# Shaping a minibinder against a RelE/ParE family toxin

A lone tyrosine was the only aromatic residue in the site studied here. It lay on a strand beside a helical surface of leucines and other aliphatic residues, bordered by arginines and lysines. The target was a type II toxin-antitoxin system RelE/ParE family toxin from Eubacteriales, possibly a single domain of it, and the binder was an 88-residue helical miniprotein. All structures and outcomes below are computed predictions, untested by experiment.

Target sequence: MKLRYTPEARADVREMLEYIRETLKNPLAANRIAARLLESCSRLKDQPLMGATLAEKVGRETDLRYLISGKHIVFYRVEDDAVSVIRILDGRTNYMRVLFHEQN

Starting binder: MNPILAELISQAAVFLPFLRDFFDDPEVPEEEVLEIMSIFKGFLNIFYKQLKKHGKPDNPEDLKAYKDYKQFIKDSKDIVAKYFERRR

Computed backbone of the complex, before any changes:
């Protein structure tokens, strides 16, 4: 299957990578964390169902799935011909607000 | 040294496919491509800094890994260059 990133997910990737680089003293450790996260996303092309269903976790109607990489949660959707990464958020934050209720 | 070089090559092997997928998407605006390139250049420079800190290796296996990593950097620059040629 193809792997796609939404505009918001692309911004999340950029923010995450910059944060990791700025906050870690060990450059090799920073690269390792970033590589593990990106590798997890890449595996979705071959294993789109490897993450869990979000609806069961939060008791809410949604077709999103999620997987955890360190302190980050990758939220994604399985579509007809692709896996779409929707958001990559810090699991310690109010990510439900970001996913469902933060409207204009 | 050899384990460090092997890890660096393994990490680069993850980063390049991600960048290729990112750059081949026609929906991605040019300014986003340039921004992610700048971020990844920073990560790649960290790799180069670590190689420079440990010095050029003497034994043949480590020297080969060092050269393969430098070729990997060149290949990533070529991918980026082809992307900009295609969009003009």
């Amino acid at each position: 299957m193809k792997l796609r990133y939404t505009p918001e997910a692309r911004a999340d990737v950029r923010e995450m990578l910059e944060y990791i680089r700025e906050t870690l003293k060990n450059p090799l450790a920073a690269n390792r964390i970033a590589a593990r996260l990106l590798e997890s996303c890449s595996r979705l092309k071959d294993q789109p169902l490897m993450g869990a269903t979000l609806a069961e976790k939060v008791g809410r109607e949604t077709d999103l799935r999620y997987l955890i990489s360190g302190k980050h949660i990758v939220f994604y959707r399985v579509e007809d011909d692709a896996v779409s990464v929707i958001r990559i958020l810090d699991g310690r934050t109010n990510y439900m607000r970001v996913l469902f209720h933060e409207q204009n | 040294m050899n384990p460090i070089l092997a890890e660096l090559i393994s990490q680069a092997a993850v980063f390049l496919p991600f960048l290729r997928d990112f750059f081949d998407d026609p929906e991605v605006p040019e300014e986003e491509v340039l921004e992610i390139m700048s971020i990844f250049k920073g990560f790649l420079n960290i790799f180069y800094k670590q190689l420079k800190k440990h010095g050029k290796p003497d034994n043949p296996e480590d020297l080969k890994a060092y050269k393969d990593y430098k070729q990997f950097i060149k290949d990533s620059k070529d991918i980026v260059a082809k992307y900009f040629e295609r969009r003009r």

The binder met the target mainly through its first two helices. At each step, a script made one or two swaps in the template, meaning the best design up to that point, and the variant was compared with that template. Swapped residues always belong to the binder.

## The hydrophobic patch and its margins

Step 1 combined Phe18 to Ile in the first helix with Gln50 to Ile in the second. This form was predicted to grip the target less tightly, and was discarded. Phe18 had rested against the target's Tyr5, Val13 and Leu38, and Gln50 against its Leu28. The variant could not be placed reliably, so there were no new contacts to interpret, and neither swap could be singled out.

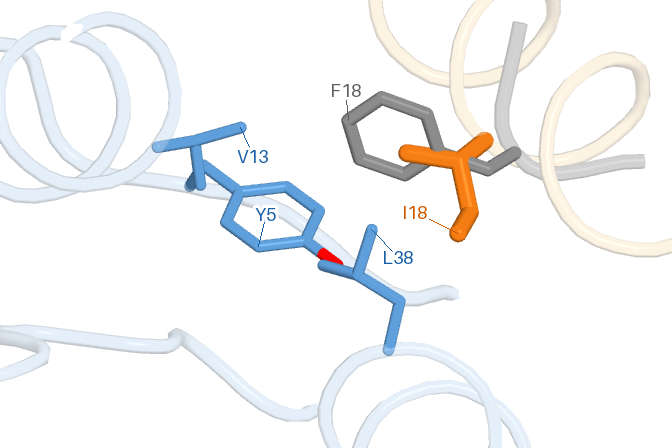
Phe18 to Ile near Tyr5, Val13 and Leu38, with the old side chain gray, the new one orange and the target's residues blue. Only one of the repeated predictions is pictured each time, with dashes for its possible hydrogen bonds; the text counts only contacts that most of the models share.

Step 2 made two swaps in the second helix, Ile36 to Phe and Phe40 to Glu. With these in place, the target was predicted to be better engaged, and the variant became the template. Ile36 had only grazed the target, whereas Phe36 lay against its Val13 and Arg14. Glu40 gave up the contacts of Phe40 with target Leu17 and Leu38. Moving the aromatic bulk by one helical turn may have improved the fit, although the swaps were not tested separately.

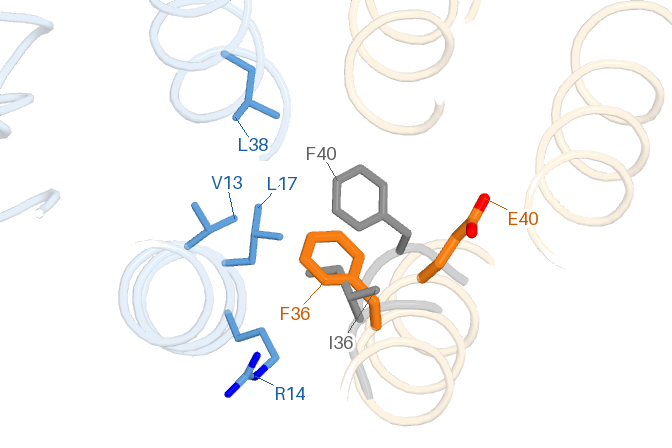
Ile36 to Phe and Phe40 to Glu, with target Val13, Arg14, Leu17 and Leu38.

Step 3 changed Lys41 to Leu, also in the second helix. The predicted effect on binding was negative, and lysine was retained. Lys41 had made no lasting contact with the target, and the variant had no dependable pose, so the contacts offered no explanation.

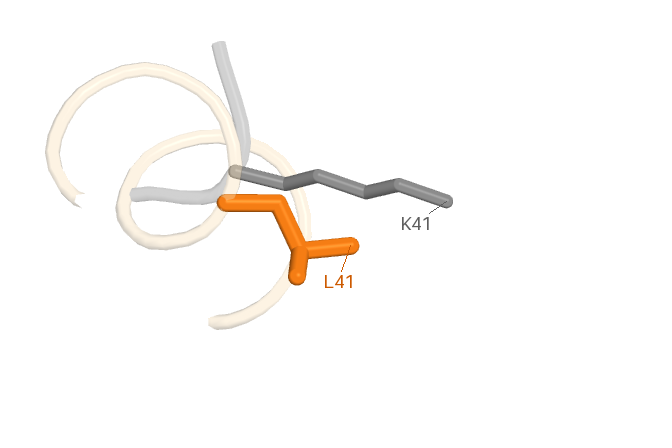
Lys41 to Leu, with no target residue near enough to be drawn.

Step 4 paired Glu7 to Asp in the first helix with Ile46 to Ala in the second. The model suggested that these swaps weakened binding, and both were dropped. Glu7 had formed a salt bridge with the target's Arg32, while Asp7 merely brushed its Leu28. Ala46 lost the contact of Ile46 with target Pro27. Both replacements were shorter and probably lacked the necessary reach.

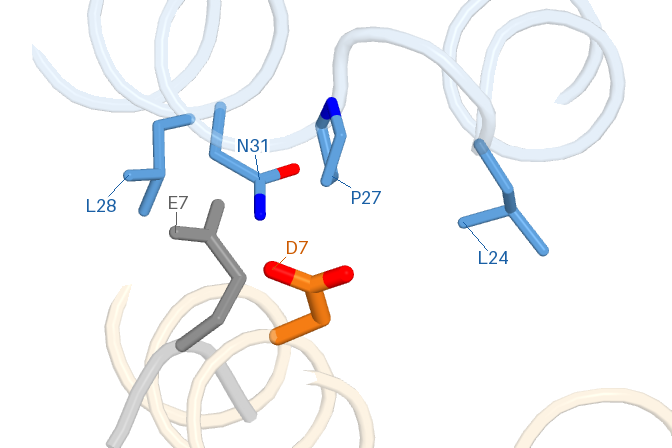
Glu7 to Asp, with the old binder laid onto the new pose, near target Leu24, Pro27, Leu28 and Asn31.

## Around the target's tyrosine

Step 5 introduced Phe22 to Ile in the first helix and Pro57 to Lys in a loop. The variant behaved in prediction as a greatly improved binder and became the template. Ile22 met the target's Tyr5 and Arg10, just as Phe22 had, while position 57 stayed clear of the target. Nearby, the binder's Phe36 exchanged target Val13 for Arg10. A smaller side chain may have let the helices settle closer, but the loop swap could also have contributed.

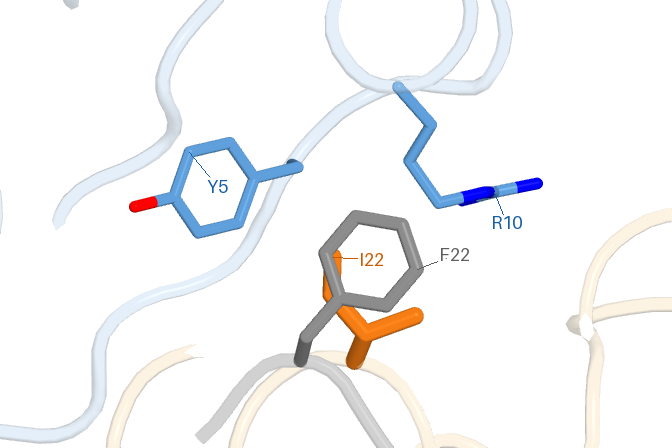
Phe22 to Ile beside target Tyr5 and Arg10.

Step 6 altered neighbours in the first helix, Val14 to Ile and Phe15 to Ala. Predicted affinity fell sharply, and the template stood. Ile14 kept valine's contacts with the target's Ala35, Leu38 and Glu39, but Ala15 no longer reached Leu38 as the ring had, and the binder shifted. Lost hydrophobic cover and crowding at position 14 were both plausible causes.

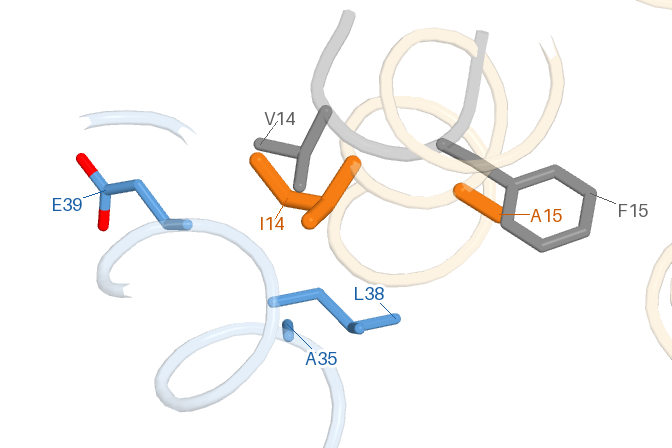
Val14 to Ile and Phe15 to Ala, with target Ala35, Leu38 and Glu39.

Step 7 combined Ile4 to Val with Phe18 to Leu, both in the first helix. This form was predicted to grip more tightly and was carried forward. Leu18 kept the ring's partners, target Tyr5, Val13 and Leu38, and added Leu17. The binder repositioned, with Val4 touching target Pro27 as well as Leu28. Leucine, which branches further from the backbone than isoleucine and is less bulky than phenylalanine, may have matched this largely aliphatic pocket more closely.

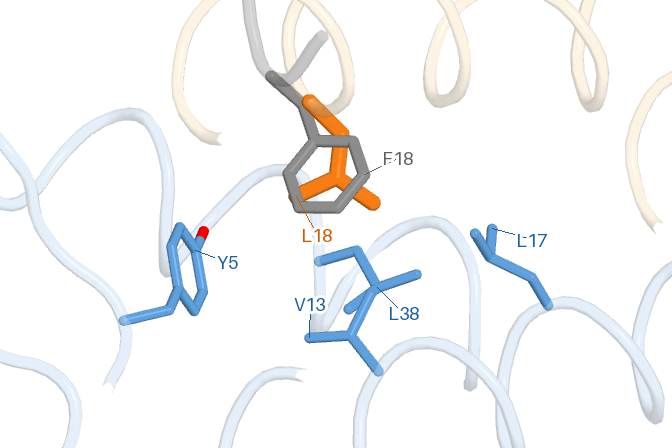
Phe18 to Leu among target Tyr5, Val13, Leu17 and Leu38.

## The target's Pro27 edge and Arg21 flank

Step 8 tried Val4 to Ile together with Gly42 to Ser in the second helix. With these in place, the target was predicted to be engaged about as well as before, and the template was kept. Ile4 touched the same target residues, Pro27 and Leu28, and Ser42 leaned on target Arg21, which glycine had scarcely reached. Position 4 seemed to accept either side chain, pointing to Leu18 as the likelier source of the preceding gain.

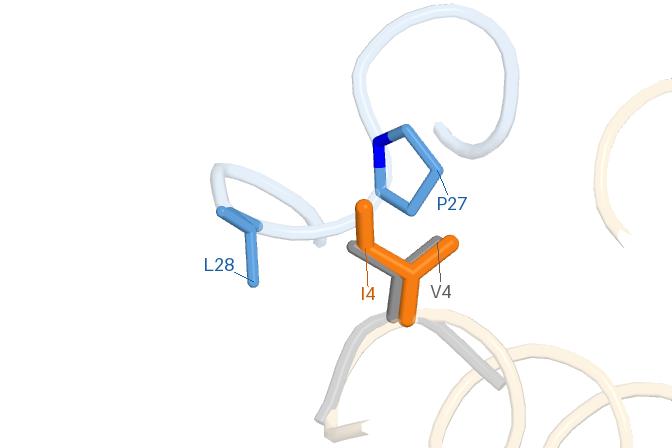
Val4 to Ile against target Pro27 and Leu28.

Step 9 changed the loop residue Asp58 to Gly. The computed effect on binding was strongly negative, and the swap was rejected. Neither residue held a contact with the target, yet the binder's Val4 lost target Leu28 and its Phe36 lost target Arg10. A more flexible loop might have loosened the helical arrangement, but the contacts did not establish a cause.

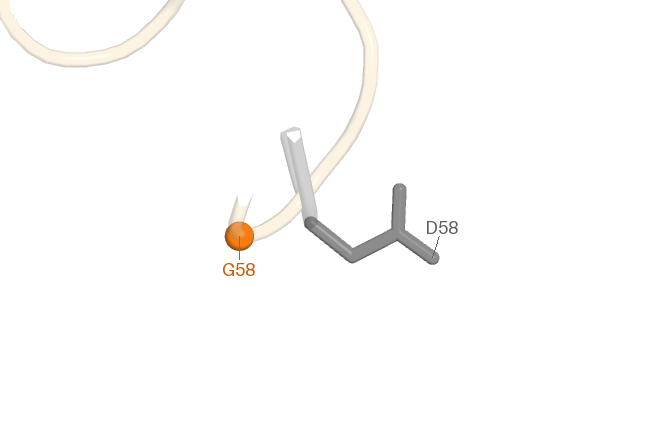
Asp58 to Gly, with no target residue close enough to appear.

Step 10 paired Val4 to Ala with Gln50 to Phe. The prediction was that they weakened binding considerably, and neither was kept. Ala4 retained target Pro27 but lost Leu28, while Phe50 touched only Pro27, as glutamine had. Alanine was perhaps too small to cover this hydrophobic edge, and the new ring found no additional partner.

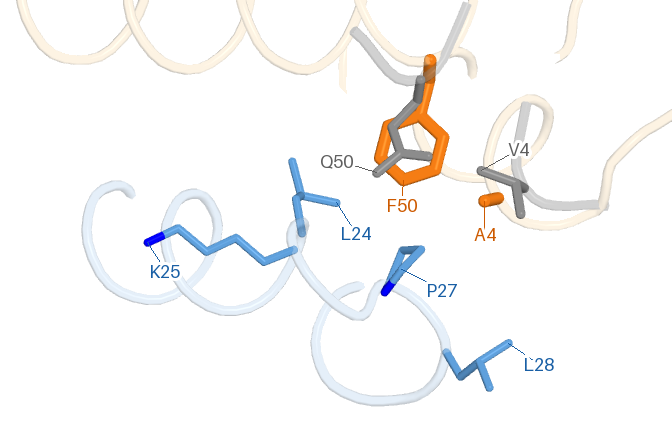
Gln50 to Phe and Val4 to Ala, near target Leu24, Lys25, Pro27 and Leu28.

Step 11 changed Phe43 to Ile in the second helix. The variant was modelled as an improved binder and became the template. The ring had rested on the target's Leu24, whereas isoleucine lay against its Arg21, and the binder's Gln11 gained contact with target Arg32. The hydrocarbon stem of an arginine can support a nonpolar neighbour, and the compact isoleucine probably suited that surface.

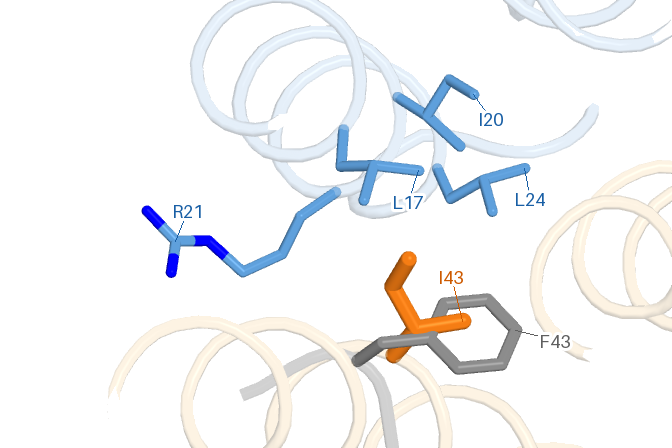
Phe43 to Ile, with target Leu17, Ile20, Arg21 and Leu24.

Step 12 combined Val14 to Ile with Ile46 to Lys. Predicted affinity dropped steeply, so the template remained. Ile46 had lain across the target's Arg21, Leu24 and Lys25, but Lys46 made only a hydrogen bond to the Arg21 backbone. The binder shifted, and Ile14 lost target Leu38 and Glu39 while gaining Asn31. A positive charge was probably ill suited to this basic flank, although position 14 may have shared the cost.

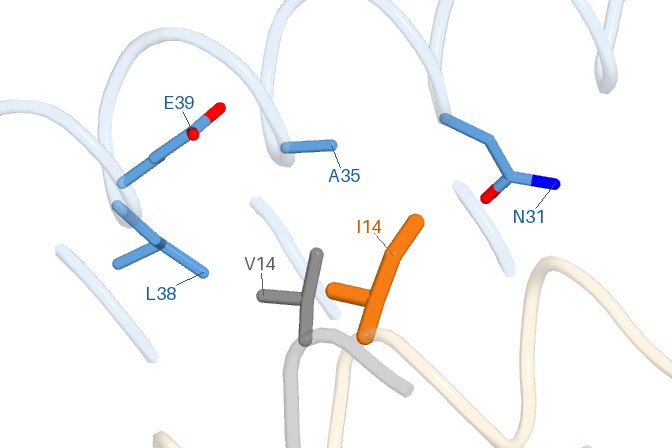
Val14 to Ile, with target Asn31, Ala35, Leu38 and Glu39.

## The central pocket and its surroundings

Step 13 made the single swap Leu18 to Phe. This form was predicted to grip far less tightly, and leucine stayed. The ring kept target Tyr5, Val13 and Leu38 but lost Leu17. Further along the helix, the binder's Leu8 and Gln11 left target Leu24 for Leu28. This step isolated the preference for leucine, and suggested that a ring in the pocket disturbed the seating of the whole first helix.

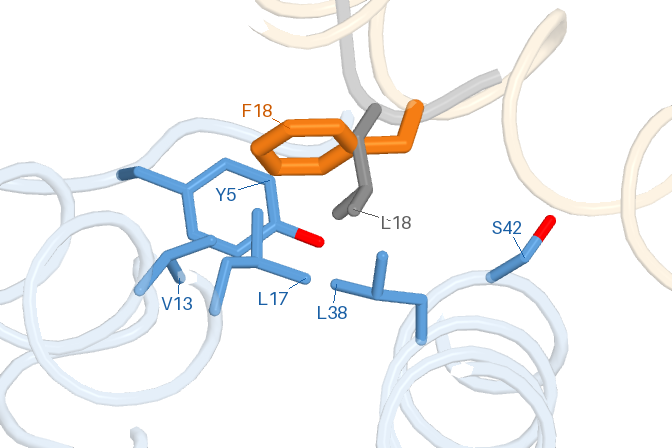
Leu18 to Phe among target Tyr5, Val13, Leu17, Leu38 and Ser42.

Step 14 paired Gly42 to Asp with Phe84 to Leu in the third helix. With both in place, predicted engagement was much poorer, and they were set aside. Asp42 formed a salt bridge with target Arg21, but the binder's Gln11, Asp25 and Glu32 lost contacts elsewhere. Position 84 made no steady target contact, so any effect there was presumably on the binder's fold. The new charge pair was not enough to make the variant favourable.

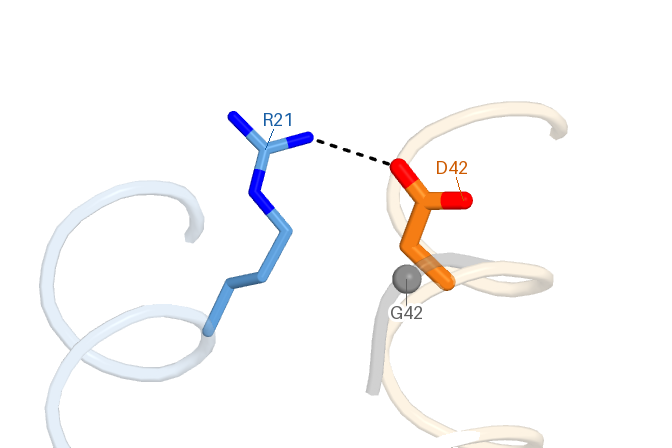
Gly42 to Asp beside target Arg21.

Step 15 introduced Ser38 to Asp and His54 to Gly in the second helix. Their predicted effect on binding was strongly negative, and neither was adopted. Both original residues lacked steady target contacts, and of the new ones only Asp38 grazed target Arg21. The binder's Gln11 lost target Leu24 and Arg32. Aspartate and glycine both favour helices poorly, so an indirect structural cost was possible.

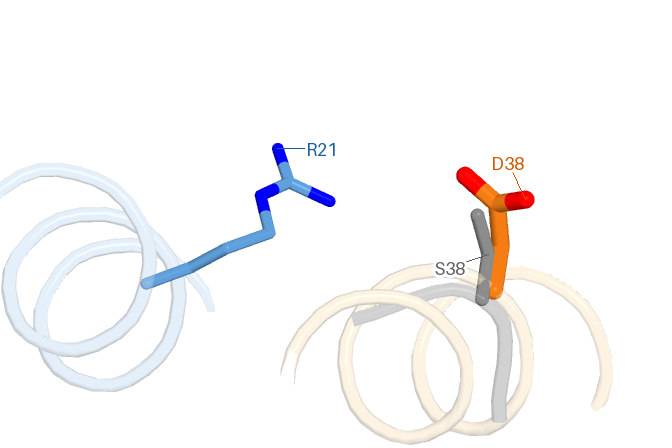
Ser38 to Asp near target Arg21.

Step 16 brought together Val14 to Ile and Leu18 to Phe. The model indicated that they weakened binding greatly, and the template was unchanged. Ile14 kept only target Ala35, and Phe18 again missed target Leu17. The binder's Gln11 also lost its hydrogen bond to the target's Asn31 backbone. Extra bulk on successive turns may have held the helix off the surface.

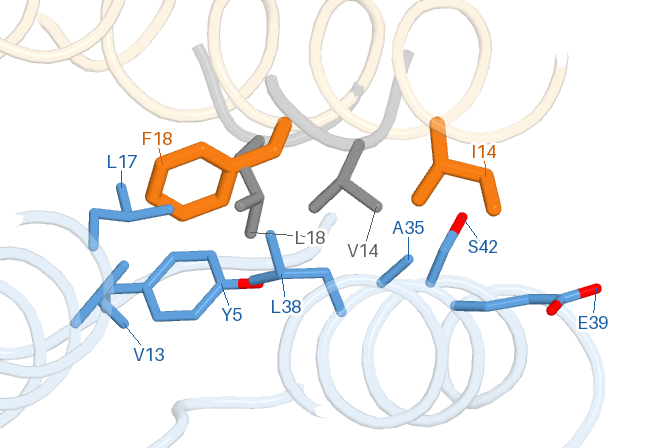
Leu18 to Phe and Val14 to Ile, with target Tyr5, Val13, Leu17, Ala35, Leu38 and Glu39.

Step 17 combined Leu18 to Phe with Lys82 to Asp in the third helix. The variant behaved in prediction as a badly compromised binder and was discarded. Position 82 stayed away from the target, while the loss of target Leu17 and the move towards its Leu28 resembled step 13. Phe18 was probably sufficient to account for the result.

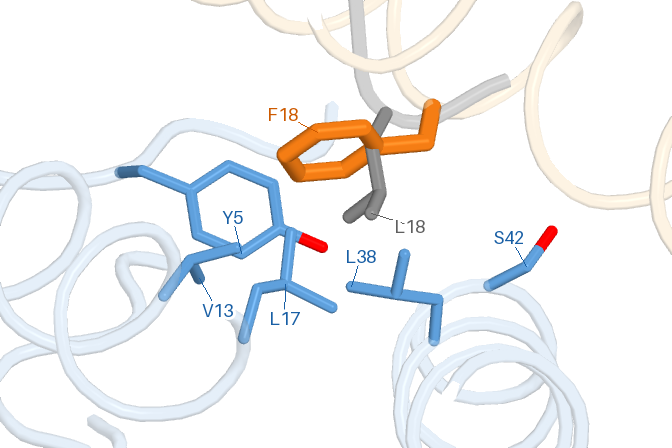
Leu18 to Phe, with target Tyr5, Val13, Leu17, Leu38 and Ser42.

Step 18 paired Leu18 to Phe with Gly42 to Asp. Predicted affinity went down markedly, and the template was retained. Asp42 again formed its salt bridge with target Arg21, but Phe18 lacked the contact with target Leu17, and the first helix drew away from target Leu24. The added charge pair did not offset the apparent misfit in the pocket.

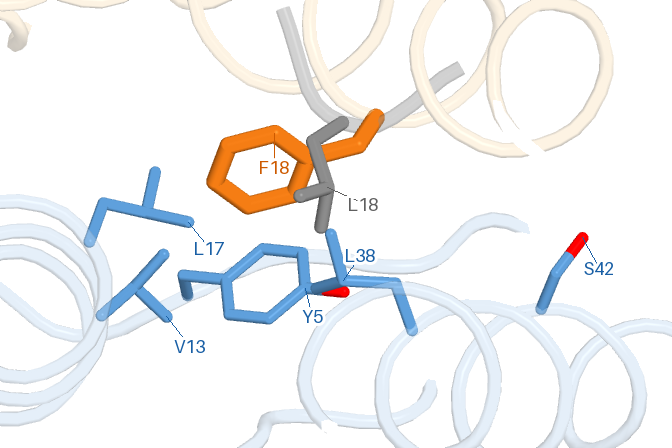
Leu18 to Phe, surrounded by target Tyr5, Val13, Leu17, Leu38 and Ser42.

Step 19 combined Val14 to Ile with Leu44 to Met in the second helix. This form was predicted to grip less tightly and was not kept. Ile14 touched target Ala35 and Glu39 but lost Leu38, while neither residue at position 44 held a target contact. Every variant with Ile14 had now fared worse, suggesting little room for the extra carbon, although that swap was never tested alone.

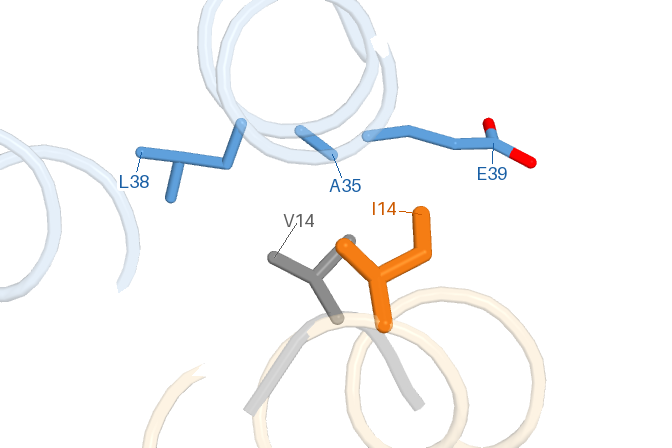
Val14 to Ile against target Ala35, Leu38 and Glu39.

## The interface as a whole

The best design was the template from step 11. It carried Ile4 to Val, Phe18 to Leu, Phe22 to Ile, Ile36 to Phe, Phe40 to Glu, Phe43 to Ile and Pro57 to Lys. It was predicted to bind far better than the starting design, with a confidently modelled interface.

Final binder: MNPVLAELISQAAVFLPLLRDIFDDPEVPEEEVLEFMSIEKGILNIFYKQLKKHGKKDNPEDLKAYKDYKQFIKDSKDIVAKYFERRR

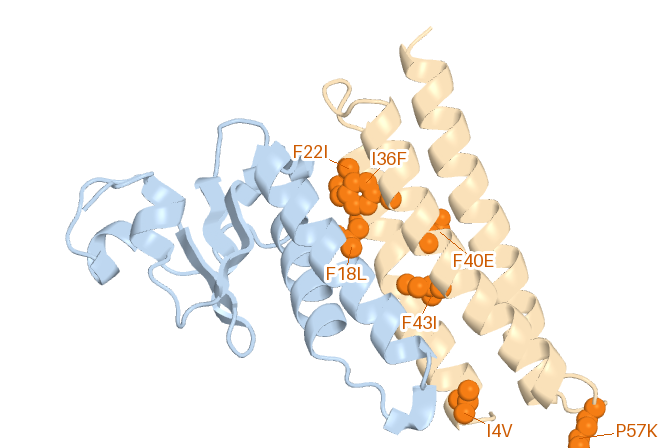
The whole final complex, with the target pale blue, the binder pale orange and the side chains that differ from the start as orange spheres.

The predictions favoured a closely fitted, mostly aliphatic binding face. The clearest preferences were for Leu18, in the pocket formed by the target's Tyr5, Val13, Leu17 and Leu38, and for Ile43 against its Arg21. Paired swaps gave less direct support for valine or isoleucine at binder position 4, and for Val14, Ile22 and Ile46. Rings were retained at Phe15, against target Leu17, and at Phe36, across the target helix bearing Arg10 and Arg14.

Around this core, acidic binder residues met the basic rim of the target: Glu7 paired with Arg32, Asp21 with Lys45, Asp24 with Lys2 and Arg4, Glu32 with Arg10 and Arg14, and Glu35 with Arg14. The binder's Gln11 supplied a hydrogen bond to the target's Asn31 backbone. Of these polar positions, only Glu7 was varied.

The predictions argued against phenylalanine at binder positions 18 and 43 and, less certainly, against enlarging Val14, shortening Glu7, cutting positions 4, 15 or 46 back to alanine, or placing lysine at 46. Aspartates added near target Arg21 brought no predicted gain in the combinations tried. They also favoured keeping the binder's Lys41 and Asp58, which mattered despite having no steady contact with the target.